Nanobody variants against a regulator of ribonuclease activity B domain

Our target is a regulator of ribonuclease activity B domain-containing protein from Paracoccaceae: MDLKQQKAETEQVFREIQSMESLPEKACINFQFVTDEPKADWDGFTEAAEAAGYTVEWYEADDEDDEDCLEITTGPVVLTFENLWAEEEKLTLMAAIYGFIADGWGFFEEE

Our starting binder is a 122-residue nanobody: EVKLVESGGGLVQPGGSLRLSCAASGFKSFIFRMAWYRQTPGKQRDLVADIELLGNTNYGDSVKGRFTISRDNTKNTVYLQMNSLKPEDTAVYYCTANGFYRRFGSNRGASWGQGTQVTVSS

Predicted structure:
């Protein structure tokens, strides 16, 4: 996927959420990465993300219409489009090295 | 705790209509996508319809033109209007809600309700 197109999609979604209600000032962001390449390097991507300070979880698909994925979670960040995209771009470029593509994201407040 | 409660199922004659409702509670994040799935015994769950935060909808081929999904964001509630029901629509219908934005439309990480039975029989 073209990074310019990916950024535009993320911005559109973020602005829509922002227009609906007040967002938390800070949140942890959860990103999801998938692959259809048999040679994708799951361990390599995990090690690289953990070395960069992210938390990584692996989820196994539980039906044929879903994909195994790596979920990568930031520490708390100030929740702006600019910070969201900075994290997404960084991880999208890292993921590509290991054969993964960005699928989606969400965020949550730490208690 | 996240909770999804379906209602509106029941027994109906072929050609009849039903309206399903599903209320979501306990979510700490925005709900990006809500959907209805259905399952008959011994078969996989099939997508019936979904609706995204911006209002975009998708339908399974077998229900397109007969079913309408809609959403009330103020109540975090999704509805399924089912018209022109056929015996083949008999199934347990499940509501789902996803707190993640997905580019590829997968249901990964969604919360699921316990289901409501719809039976279409003469």

The site combines a helix, a strand edge and an acidic loop. The nanobody's CDR1 and CDR2 loops lie against the helix around target V13, I17 and M20. CDR3 pairs backbone to backbone with target D103 and W105, then reaches the loop around target D66. Numbering is sequential along each chain, with no antibody scheme.

Every structure and outcome here is a computed prediction, and none is measured. We compare each design with the baseline, the best one so far.

We begin with the binder swaps L54I and G99R, and the predicted effect is neutral. Isoleucine rests against target E16 as leucine does, and the arginine only grazes target G106 and F108. The start remains our baseline.

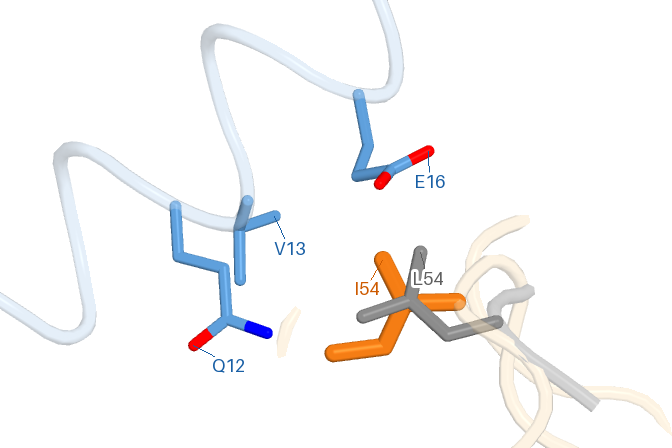
L54I beside target Q12, V13 and E16, with the old side chain gray, the new one orange and the target's residues blue. These views use one predicted model apiece and draw its polar contacts as dashes; the text goes by what most predictions agree on, which may be fewer bonds.

Next, L53N, Y101F and F104R leave predicted binding about the same. Position 53 trades packing on target M20 for a hydrogen bond to E16, and 104 gains salt bridges to target D36 and E67. Binder F101 keeps the tyrosine's contacts, suggesting that the hydroxyl is dispensable.

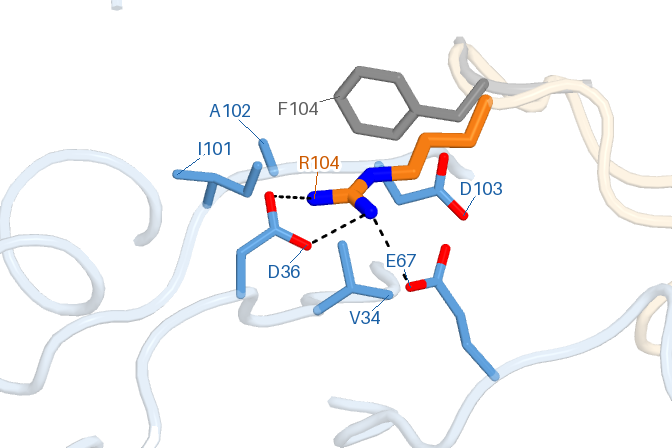
F104R with target V34, D36, E67 and D103.

For G99K with R108K, the predicted effect is again neutral. Binder K99 hardly reaches the target. K108 loses arginine's salt bridge to target D103 but keeps the one to D66, so lysine seems adequate beside this acidic loop.

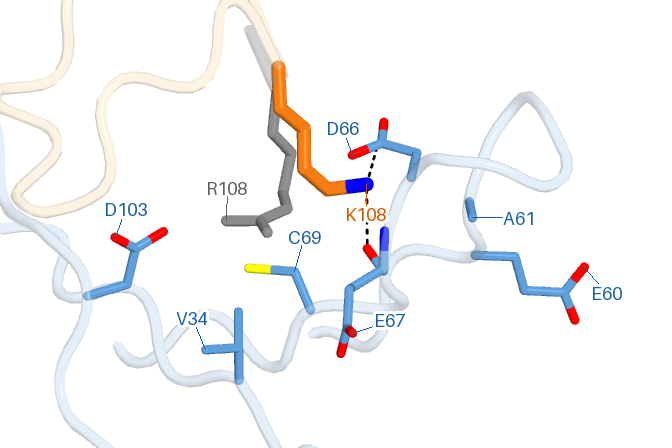
R108K with target D66, E67, C69 and D103.

F30W, F32P and G99S together are predicted to diminish binding. Tryptophan still finds target I17 and F107, but proline gives up the packing on target V13, I17 and W105, and serine makes no lasting contact. Lost packing or proline's constrained backbone could be responsible.

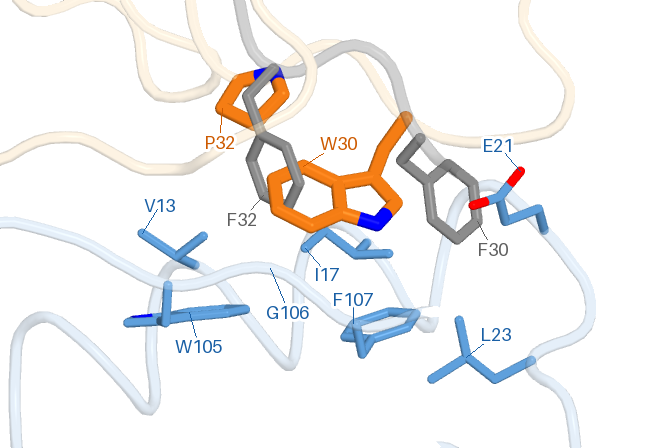
F30W and F32P with target V13, I17, E21, W105 and F107.

Now take F30M, F32S and F100Y: the predicted effect is negative. The original rings cover target I17, W105 and their neighbors. This variant cannot be placed reliably on the target, so we have no new contacts to interpret.

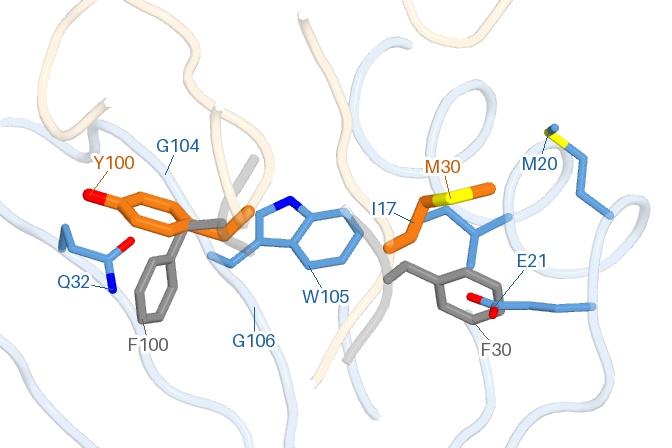
F100Y and F30M with target I17, M20, Q32 and W105.

R102T with F104S is predicted to boost binding. Threonine surrenders arginine's bonds to target Q32 and D103, while serine replaces ring packing with an added hydrogen bond to target D103. Binder R108 now bonds to target Q32, and binder S106 to target D66. Smaller side chains may let CDR3 settle differently. Both swaps enter the baseline.

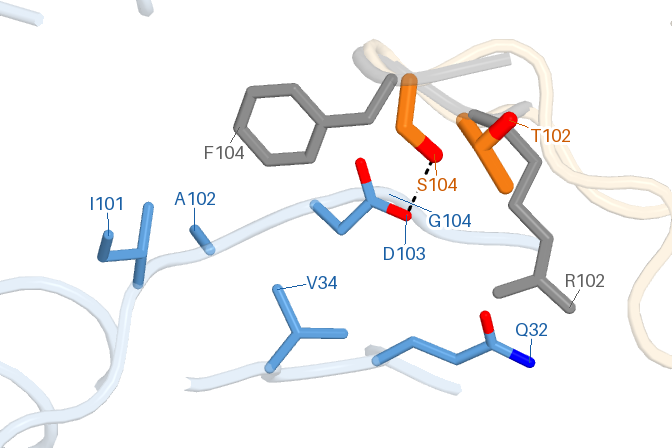
F104S and R102T with target Q32, I101 and D103.

On that baseline, F30L and L53M have a neutral predicted effect. Both positions lose touch with target I17 while keeping target E21 and M20, respectively. This patch seems to accept different hydrophobic shapes.

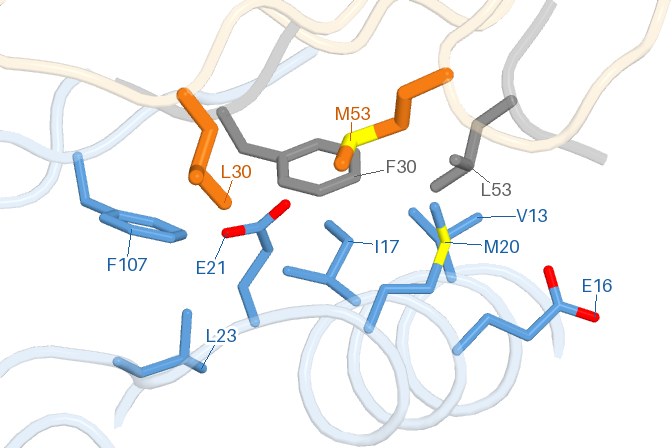
F30L and L53M with target I17, M20 and E21.

With F32K, F100T and Y101H, the predicted effect is negative. Lysine loses the packing on target I17 and W105, threonine loses target N30, and histidine retains the tyrosine's contacts. Making this hydrophobic cluster more polar is a plausible cost, though we cannot single out a swap.

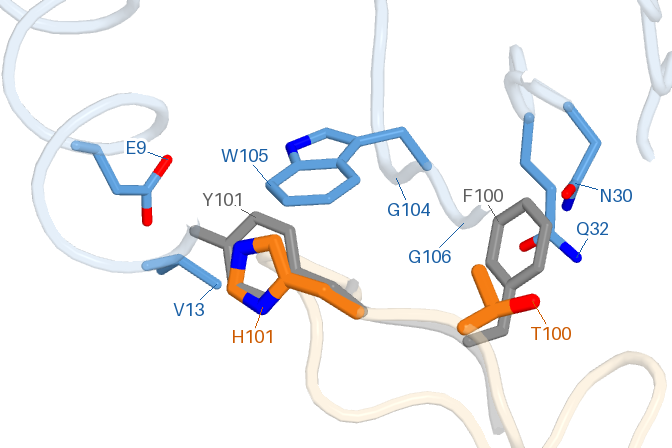
F100T and Y101H with target V13, N30, Q32 and W105.

Combine F100T, R103E and R108K, and the predicted effect is strongly negative. Binder T100 still touches the strands, and K108 the acidic loop. But binder R103's salt bridges to target E9 and E88 vanish, and a glutamate now sits close to that same E9. Charge repulsion probably contributes much of the loss.

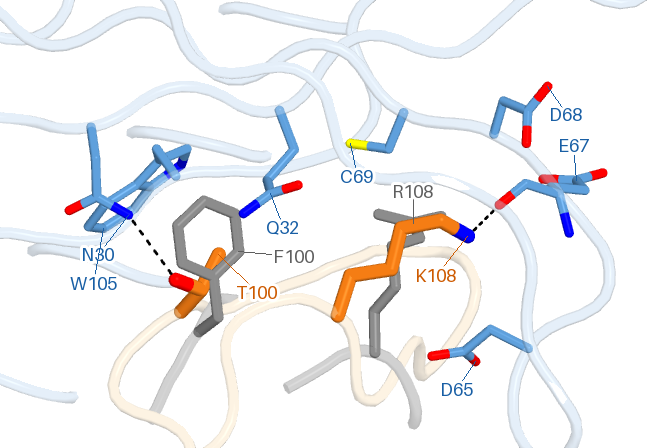
R108K and F100T with target N30, Q32, D65, E67 and W105.

L54I, Y101N and S106R are predicted to diminish binding. Isoleucine adds contact with target M20, and arginine exchanges serine's bond to target D66 for bonds to D65 and E67. Asparagine keeps the backbone pairing with target W105 but no longer packs against it, which suggests that the ring at 101 matters.

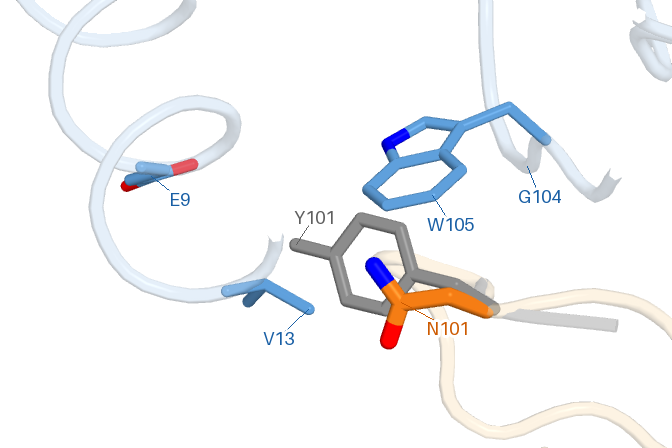
Y101N with target E9, V13, G104 and W105.

For L53I with G99N, the predicted effect is positive. Isoleucine keeps target M20 but loses I17, and asparagine, like glycine, only brushes target G106. Binder S29 gains a hydrogen bond to the backbone of target F107, but contacts at the swapped positions do not explain the gain. We carry both swaps forward.

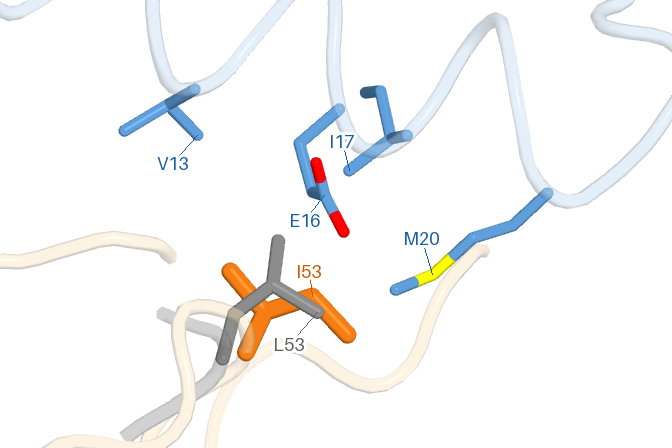
L53I with target V13, E16, I17 and M20.

T102I and S106D make little difference to predicted binding. Position 102 stays in marginal contact. Aspartate puts a negative charge near target D66, and binder R108 loses its salt bridge there. The aspartate's new hydrogen bond to the backbone of target E67 may compensate.

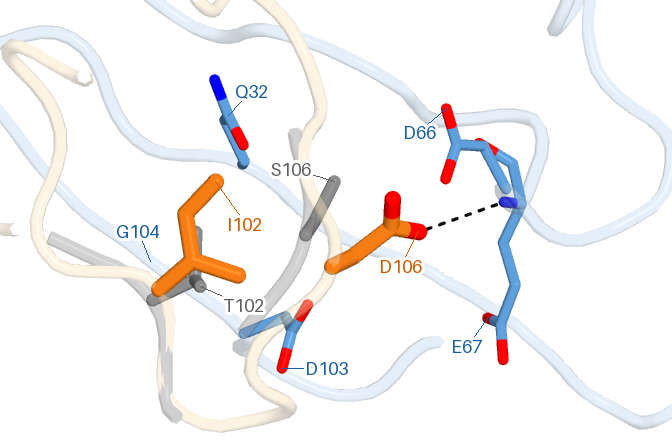
S106D and T102I with target Q32, D66, E67 and D103.

What about T102K with R103H? The predicted effect is negative. Lysine gains bonds to target Q32 and D103, while binder R108 loses its own to those residues. Histidine hydrogen-bonds to target E9 and E88, but the salt bridge to E9 is gone. A mostly uncharged histidine probably suits this acidic spot less well.

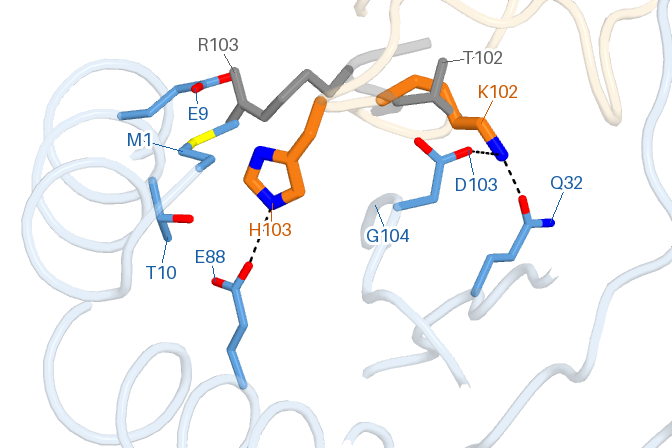
R103H and T102K with target E9, Q32, E88 and D103.

The design with L54F, T102Y and N107E is predicted to diminish binding. Phenylalanine keeps leucine's partners on the helix, and tyrosine gains a hydrogen bond to target Q32. Position 107 loses its backbone bond to target D66, and its new negative charge may be unwelcome near the acidic loop.

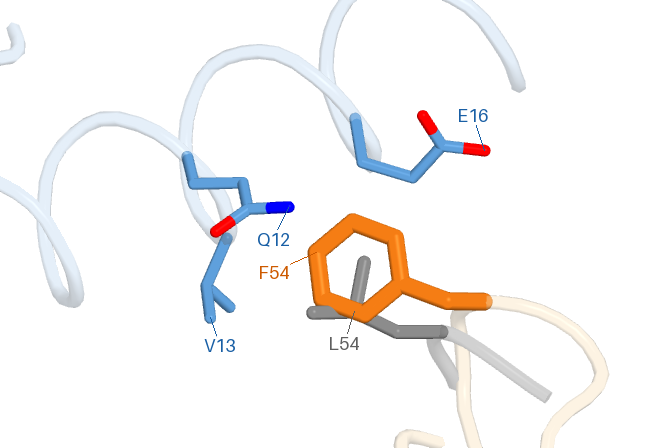
L54F with target Q12, V13 and E16.

F32I, N99Y and F100L give a negative predicted effect. Isoleucine retains only target I17, and tyrosine merely skims the surface. Where binder F100 lies broadly across target N30 to Q32 and G104 to G106, leucine makes only glancing contact, so a flat ring probably fits better.

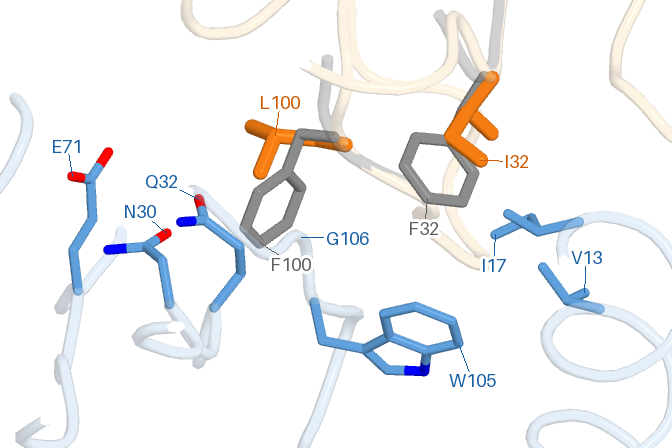
F100L and F32I with target I17, N30, Q32 and W105.

F32G, E52D and T102Y are predicted to boost binding. Glycine gives up the packing on target V13, I17 and W105, but binder F30 shifts from target M20 and E21 onto W105, G106 and F107, perhaps using the vacated room. Tyrosine packs against target Q32 and hydrogen-bonds to it, where threonine scarcely touches the target. Position 52 has no steady contact before or after. The credit cannot be divided, and all three swaps are kept.

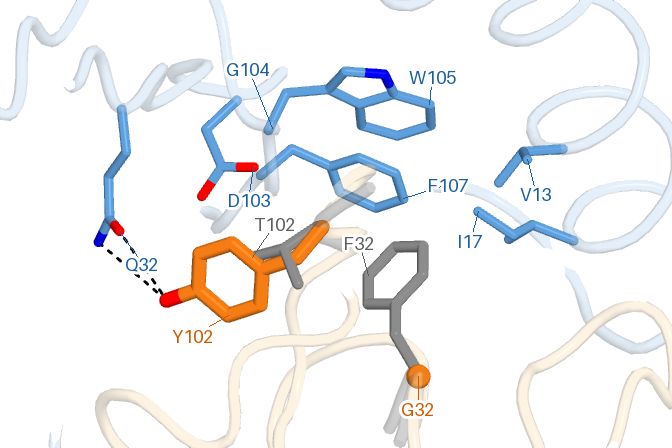
T102Y and F32G with target I17, Q32, W105 and F107.

That gives us the best design overall, with a strongly positive predicted effect relative to the start and a confidently modelled interface. It carries F32G, E52D, L53I, G99N, R102Y and F104S: EVKLVESGGGLVQPGGSLRLSCAASGFKSFIGRMAWYRQTPGKQRDLVADIDILGNTNYGDSVKGRFTISRDNTKNTVYLQMNSLKPEDTAVYYCTANNFYYRSGSNRGASWGQGTQVTVSS

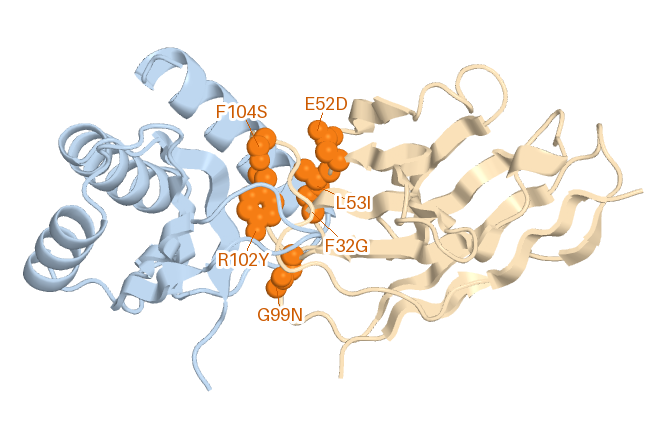
The whole final complex, with the target pale blue, the binder pale orange and side chains that differ from the start as orange spheres.

So what does this target want? The predictions favor a CDR3 paired with the strand edge, with phenylalanine at 100, tyrosine or phenylalanine at 101, and arginine at 103 facing target E9 and E88. Around that core, they favor a positive side chain at 108 and, in combination with other swaps, serine at 104 bonding to target D103 and tyrosine at 102 against target Q32.

Along the helix, the best design uses hydrophobic side chains at binder 30, 53 and 54, with some latitude in their identity. Removing the ring at 32 comes out ahead only in the glycine design, where binder F30 moves onto target W105.

The predictions argue against replacing binder F100 or R103, since every design that does so falls behind, although always with other swaps present. They also caution against a small polar residue at 101 and, above all, against a negative charge at 103.